Client: My target is the sulfur carrier protein ThiS from Vibrio caribbeanicus: MTLEKHLSSRVSERVDNNTVNILLNGESRQVHQNSSLYTLVKQEKLIDRGVVIAINNQIIPHHQWEQKLMVEGDNISIFQAIAGG

The starting nanobody is: QVQLVESGGGLVRTGGSLRLSCAASGSLSSVTLTKWYRQAPGLQREWIATILPGYPPFYASSVEGRFTGSRENEETVYLYLNNLEPEDTAVYYCEVVDLLSQESYWGQGTQVTVSS

Predicted starting complex, target first:
């Protein structure tokens, strides 16, 4: 019986989770805490020409992508607004 | 549950103008965009424009400078067709995409015929 487990739930939860969980086009993703939408676009290797991003019922203009940080539970949709390219 | 109606098509002479509208009713989220397509007989449907809040409209190169999209409200979008040419003859369709649910809704189409 190895119950030397000291439950300091504070420290584990504050430090162990440098990621947040988001939905990206209906699929779960983990991203680093404090990651911006621009970082997500880069990680997904998306060409930003004609790409539109919405978070939680709000379209996020391209010029806001670098400053818009993703938070736990964000529902993110990435959509191609043009054909081709 | 969601109904789309395109309207504003018709017969027009070369150089003429038309205003198409795409009107949606029913349960849509507040985050939608509208795409316009056209299809000539026997050809594949061709994307021509996308209208959404917060961005300037996007256009295919074949119509840029001649067609202008505008958003009237969450349920109604217009497409102004200017300087029409016979090659613009097609059935024009709108697609409304709910960005959060990723569901798409299509209208029945409106015929545009450009005579010489």
């Amino acid at each position: 019986m190895t119950l030397e487990k000291h439950l300091s739930s504070r420290v584990s939860e504050r430090v162990d989770n440098n990621t947040v969980n988001i939905l990206l086009n209906g699929e779960s993703r983990q991203v680093h805490q404090n990651s911006s939408l621009y970082t997500l676009v880069k990680q997904e290797k998306l060409i930003d020409r004609g790409v539109v991003i919405a978070i939680n019922n709000q379209i996020i203009p391209h010029h806001q992508w670098e400053q818009k940080l993703m938070v736990e539970g964000d529902n993110i949709s990435i959509f191609q607004a043009i054909a081709g390219g | 549950q969601v109904q789309l109606v395109e309207s504003g098509g018709g017969l027009v002479r070369t150089g003429g103008s038309l205003r198409l509208s795409c009107a949606a009713s029913g349960s849509l989220s507040s985050v939608t965009l509208t795409k316009w397509y056209r299809q000539a007989p026997g050809l594949q449907r061709e994307w021509i424009a996308t209208i959404l809040p917060g961005y300037p409209p996007f256009y295919a190169s074949s119509v840029e400078g001649r067609f202008t999209g505008s958003r009237e409200n969450e349920e109604t979008v217009y497409l102004y067709l200017n300087n029409l040419e016979p090659e613009d003859t097609a059935v024009y369709y709108c697609e409304v995409v709910d960005l959060l649910s990723q569901e798409s809704y299509w209208g029945q189409g409106t015929q545009v015929t450009v005579s010489s």

Which site are we discussing?

Consultant: It spans target strand residues V52, A54, S77, F79 and Q80, helix residue H62, and loop residues including N25, N56, N57, I59, P61 and A81 to A83. Every structure and change in binding here is computed, not measured. Nanobody numbering is simply sequential. Each step makes swaps in the template, meaning the best design so far.

Client: What does K35→D do in the binder's CDR1?

Consultant: It ranks lower than the start. A long, positive side chain becomes short and negative, but neither design has a reliable pose, so contacts cannot explain the result. The start remains the template.

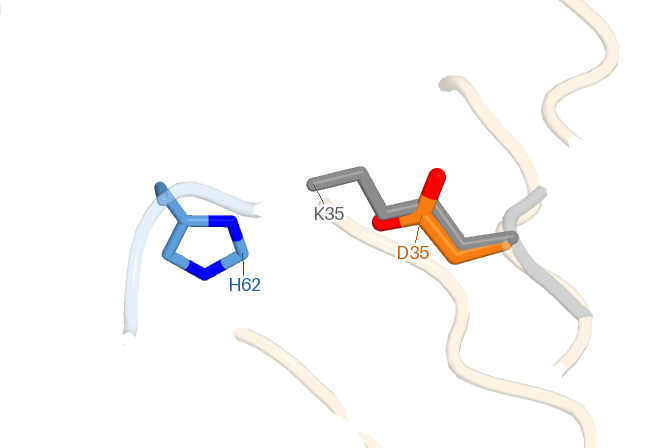
K35→D near target H62, with the old binder overlaid on the new pose, the old side chain gray, the new orange and target residues blue. The close-ups each come from a single predicted structure, whose polar contacts are dashed; some don't hold up in repeat predictions, and the text doesn't count them.

Client: And T50→F + Q102→T, in CDR2 and CDR3?

Consultant: The pair underperforms in silico and is dropped. One swap adds an aromatic ring and the other shortens a polar side chain, again with no dependable complex to interpret.

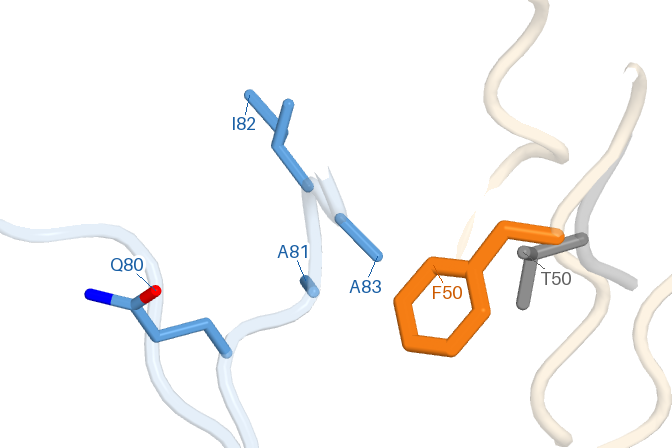
T50→F near target Q80 to A83, with the old binder overlaid on the new pose.

Client: What about Y55→E + Q102→R, in those same loops?

Consultant: Predicted affinity increases, and this becomes the template. There is now a credible pose, with binder E55 against target P61 and binder R102 against target N25. Both side chains can pack through their methylene groups while leaving a charged tip accessible to water, which may suit these loops. Neither swap can take the credit alone.

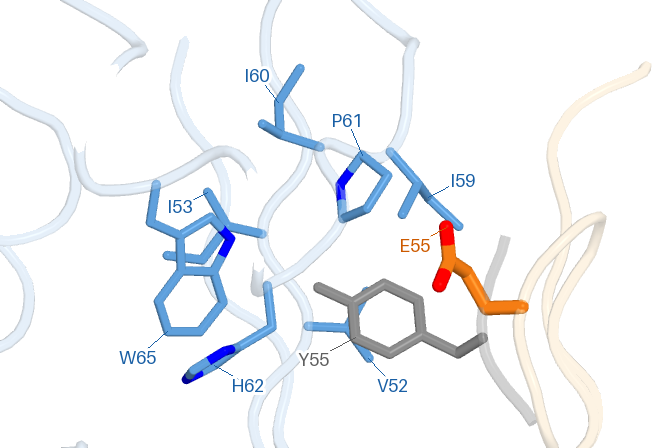
Y55→E with target I59, P61, H62 and W65.

Client: From there, how does T50→W + E55→D fare?

Consultant: It ranks lower, so the template stays. Binder T50 rests against target A81 and hydrogen-bonds to its backbone, while binder E55 meets target P61. The variant cannot be placed reliably. Tryptophan removes the hydroxyl and aspartate shortens the reach, and either could matter.

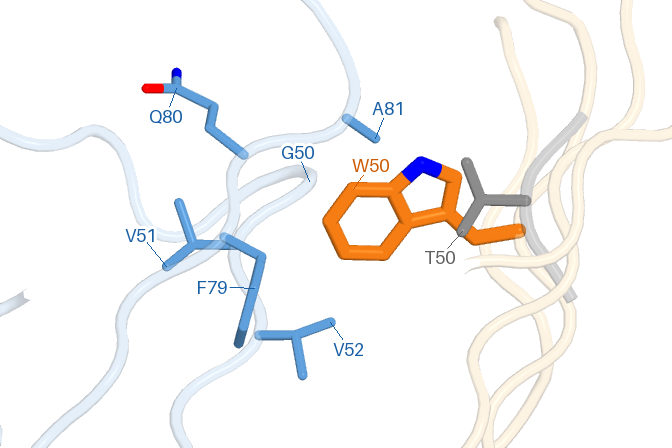
T50→W with target G50, V52, F79 and A81.

Client: Suppose the step is K35→D + L100→P.

Consultant: Predicted affinity decreases sharply. In the template, binder K35 hydrogen-bonds to the target's Q80 backbone and touches A81, and L100 in CDR3 leans on target N57. The new pose is uncertain. Aspartate cannot replace lysine as a hydrogen-bond donor, and proline may distort CDR3.

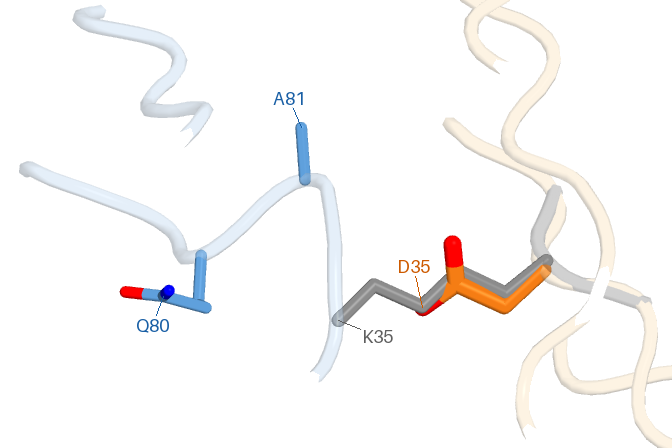
K35→D near target Q80 and A81, with the variant overlaid on the earlier pose.

Client: What happens with E55→W + R102→H?

Consultant: That underperforms the template in silico. Rings replace the flexible, charged side chains that meet target P61 and N25, and no trustworthy pose emerges. Shape or charge could be responsible, at either position.

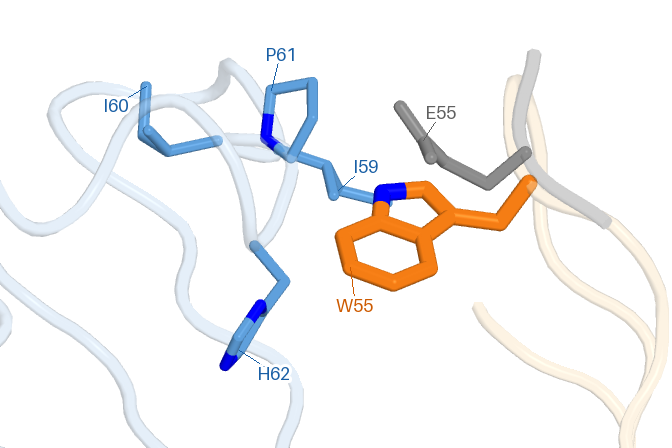
E55→W beside target I59 to H62.

Client: And T50→Y + L99→R?

Consultant: It ranks far lower, with no clear binding arrangement. Binder L99, in CDR3, sits against target I59 and F79, a hydrophobic patch where burying a charge is probably costly. Tyrosine may also disrupt the hydrogen bond from binder T50 to target A81.

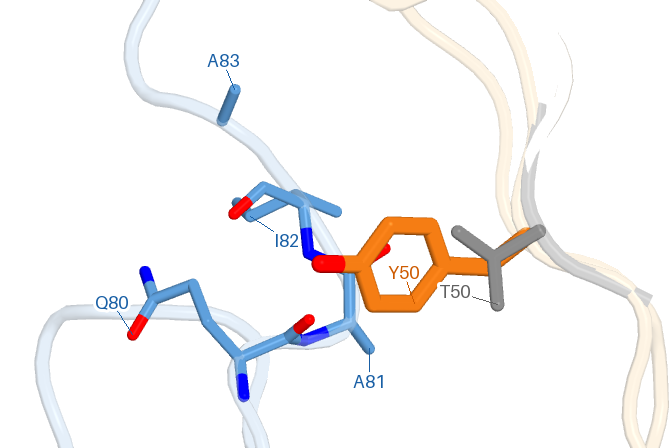
T50→Y near target Q80 to A83, with the variant overlaid on the earlier pose.

Client: How about L99→Y + R102→L?

Consultant: Predicted affinity decreases, and the placement becomes doubtful. Tyrosine may fit less neatly than leucine against target I59 and F79, while leucine at binder 102 lacks arginine's reach and polarity near target N25.

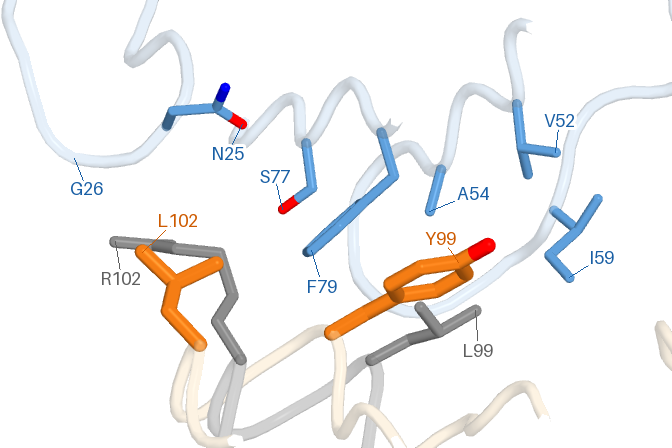
L99→Y + R102→L with target N25, A54, I59, S77 and F79.

Client: What comes of K35→I + E55→K?

Consultant: It underperforms by a wide margin in silico. Isoleucine's side chain cannot make lysine's hydrogen bond to target Q80, and the other swap reverses the charge beside target P61. Without a reliable new pose, both remain possible causes.

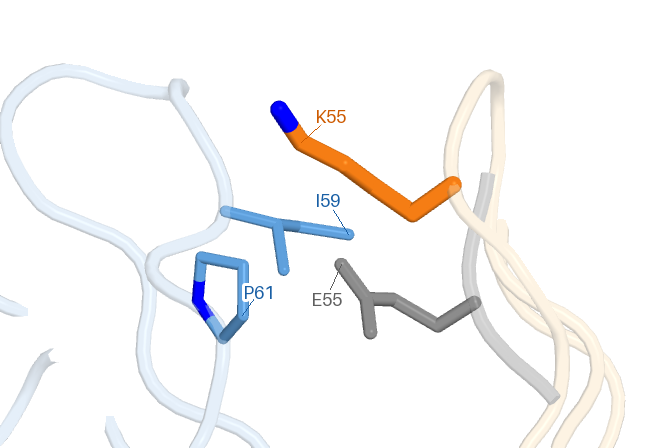
E55→K beside target I59 and P61.

Client: And the neighbouring swaps L99→W + L100→E?

Consultant: They rank lower. The template's leucines cover target I59, F79 and N57, whereas the variant has no convincing placement. Tryptophan may be too bulky, or glutamate may be a poor substitute for leucine's nonpolar surface.

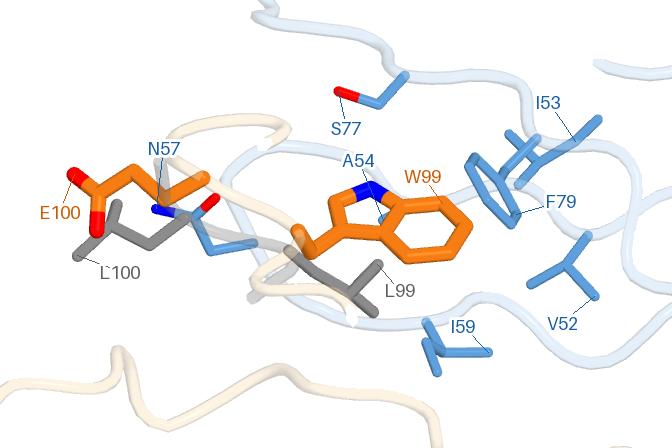
L99→W + L100→E with target A54, N57, I59 and F79.

Client: Where does T50→R + R102→Y land?

Consultant: It ranks far lower than the template. A long cation replaces the compact threonine at target A81, and a neutral ring replaces the arginine at target N25. Overall charge is preserved, so shape or the location of charge probably matters, though the new contacts are unknown.

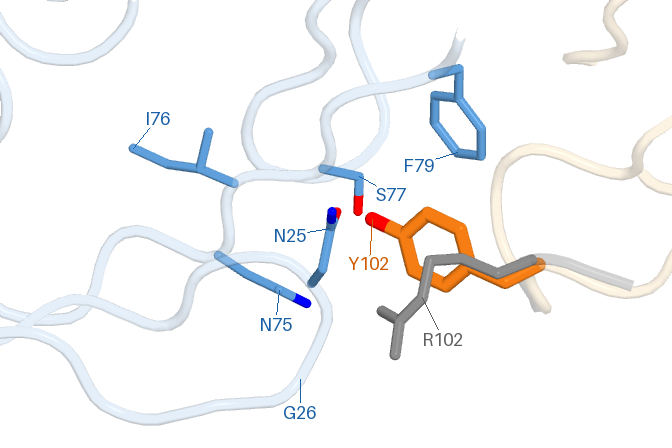
R102→Y near target N25, S77 and F79, with the variant overlaid on the earlier pose.

Client: What about T50→R + L99→D?

Consultant: Predicted affinity decreases steeply, and the pose is unresolved. Besides removing threonine's hydrogen bond to target A81, this would put a carboxylate against hydrophobic target I59 and F79, likely a poor match. The template still carries only Y55→E + Q102→R.

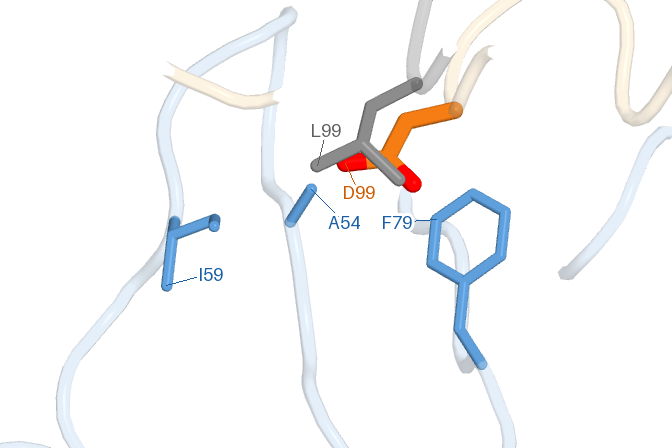
L99→D near target A54, I59 and F79, with the variant overlaid on the earlier pose.

Client: What does L33→F do in CDR1?

Consultant: It outperforms the template in silico and is carried forward. Binder L33 makes no consistent contact, but F33 reaches target F79. The larger ring plausibly adds hydrophobic packing, enough to outweigh a lost contact between binder framework residue W47 and target A81.

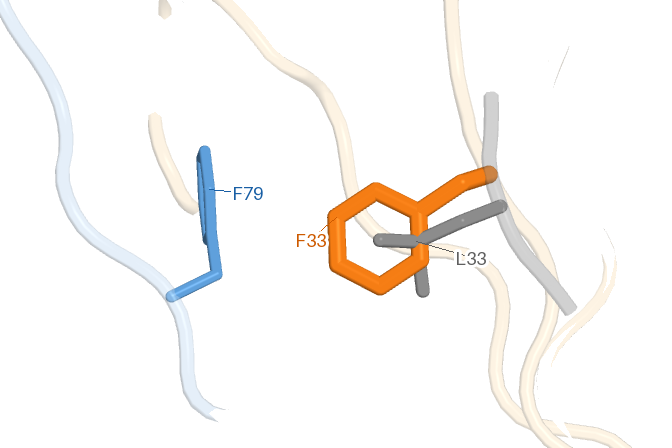
L33→F beside target F79.

Client: On that template, how does T50→M do?

Consultant: It ranks about the same, so T50 stays. Methionine trades the hydrogen bond and packing at target A81 for contact with target V52 and I82, and the pose shifts. Binder V31 gains target I59, and binder F33 gains target V52 and I59. Meanwhile, binder S30 and K35 lose their hydrogen bonds to target N57 and Q80, and binder W47 leaves target A83. Added hydrophobic packing seems to balance the losses.

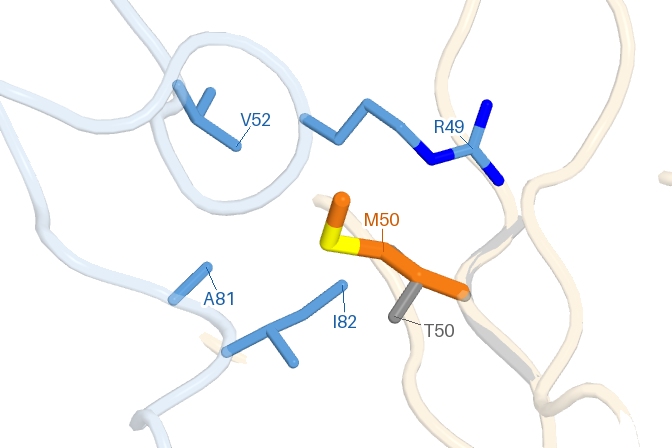
T50→M near target R49, V52, A81 and I82, with the old binder overlaid on the new pose.

Client: And R102→D?

Consultant: There is a large decrease in predicted affinity. In this template, binder R102 lies along target N25, S77 and F79, while aspartate yields no dependable pose. Arginine's length and positive charge may both suit this polar and aromatic surface, and aspartate offers neither.

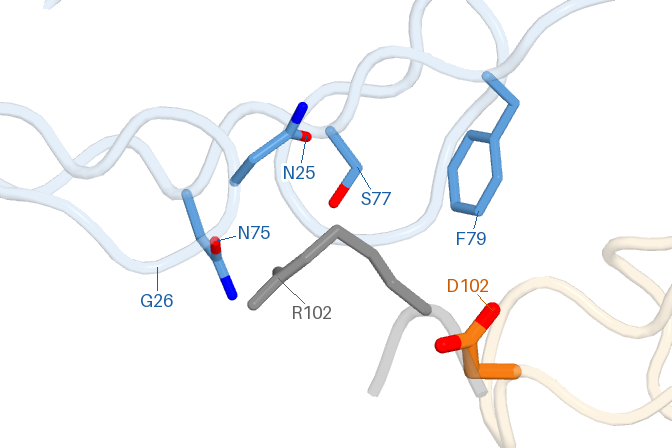
R102→D with target N25, N75, S77 and F79.

Client: What is the result for T50→N?

Consultant: It underperforms heavily in silico, leaving the pose in doubt. Asparagine can form hydrogen bonds, but perhaps not with threonine's geometry at target A81. It also lacks the hydrophobic surface that seems to let methionine compensate, so polarity alone appears insufficient.

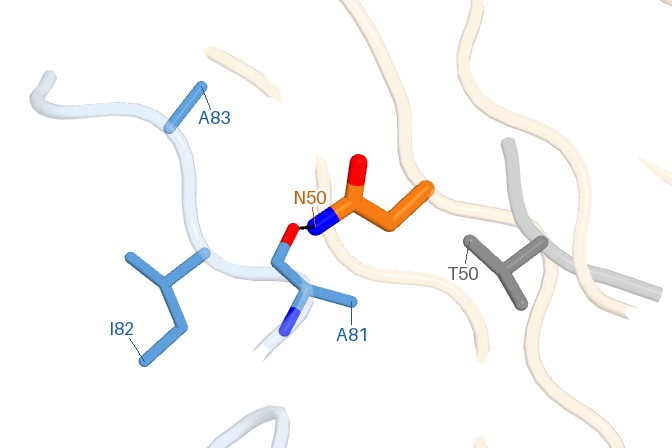
T50→N beside target A81, I82 and A83.

Client: How about D98→E in CDR3?

Consultant: This ranks higher and becomes the template. Either acid only grazes target F79. Binder S30 also loses its hydrogen bond to target N57, and binder L52 its contact with target I59, so the contacts do not explain the gain.

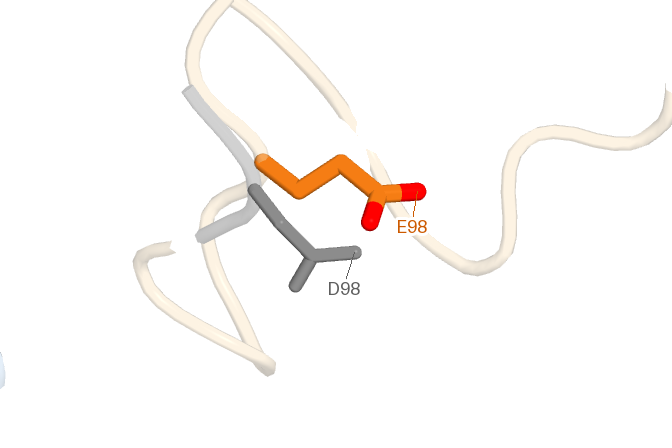
D98→E, with no target residue close enough to be drawn.

Client: What does R102→H do by itself?

Consultant: Predicted affinity decreases, so R102 is kept. Histidine retains the contacts with target N25, S77 and F79 and adds a hydrogen bond to S77, while binder W47 regains target A81. Those contacts do not account for the decline. Arginine's reach or charge may be worth more than the added bond.

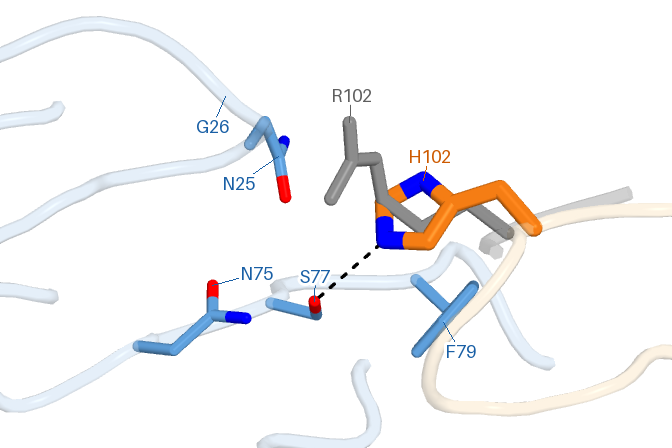
R102→H with target N25, N75, S77 and F79.

Client: And F58→W + L99→V, in CDR2 and CDR3?

Consultant: Together they outperform the template in silico, and both are kept. At binder 58, tryptophan retains target I82 and exchanges target A81 for G50. At binder 99, valine gives up target Q58 but still covers A54, N57, I59 and F79. Binder V31 also gains target I59, and binder F33 gains target V52. A smaller hydrophobic residue may let CDR1 settle closer, or the larger ring may pack better, but this step cannot separate the two.

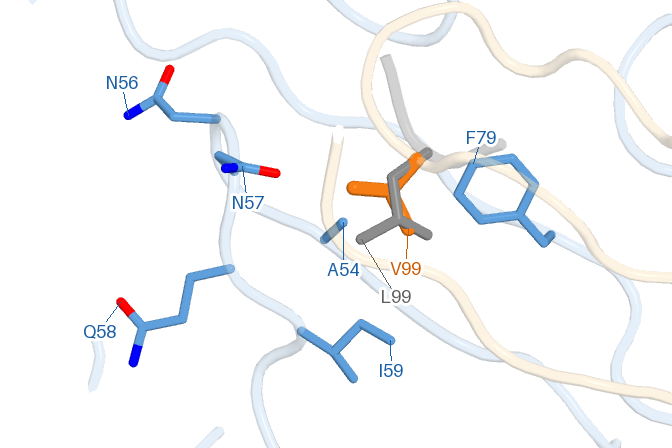
L99→V with target A54, N57, Q58, I59 and F79.

Client: Which design is best overall?

Consultant: The one carrying L33→F + Y55→E + F58→W + D98→E + L99→V + Q102→R. It ranks far higher than the start, and its interface is predicted with confidence. Its sequence is: QVQLVESGGGLVRTGGSLRLSCAASGSLSSVTFTKWYRQAPGLQREWIATILPGEPPWYASSVEGRFTGSRENEETVYLYLNNLEPEDTAVYYCEVVEVLSRESYWGQGTQVTVSS

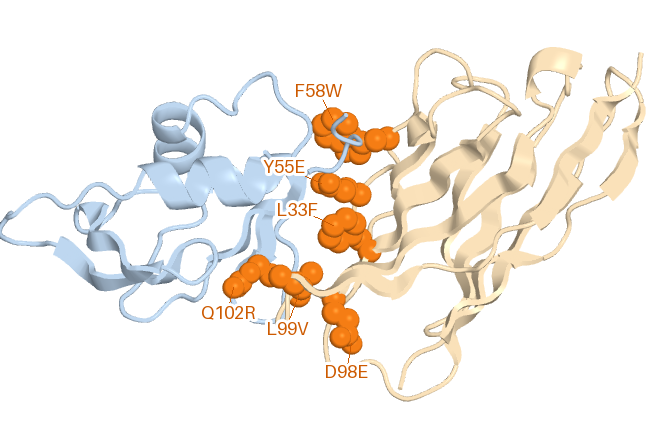
The final complex, with the target pale blue, the binder pale orange and side chains that differ from the start as orange spheres.

Client: So what does this target want from a binder?

Consultant: The predictions favor hydrophobic cover over target V52, A54, I59 and F79. The binder supplies an aromatic ring at 33 and a compact aliphatic residue at 99, supported by V31, L52, P53 and V97. Alongside, binder L100 meets target N56 and N57, and the backbone of binder V31 hydrogen-bonds to N57.

They also favor hydrogen bonds to the backbone of the target's tail, from binder K35 to Q80 and from binder W47 and T50 to A81. The binder's aromatic Y37, W47 and W58 pack around that tail. Methionine is tolerated at binder 50, in a shifted pose and without predicted gain.

Elsewhere, the preferred binder residues are arginine at 102, along target N25, S77 and F79, and glutamate at 55, against target P61 and hydrogen-bonded to the H62 backbone. Glutamate is favored at binder 98 for reasons that remain unclear.

As for what to avoid in the binder, single swaps argue against aspartate at 35, asparagine at 50, and aspartate or histidine at 102. The predictions also disfavor aromatics or arginine at 50, charged or large aromatic residues at 99, and proline or glutamate at 100, though that evidence comes only from paired swaps.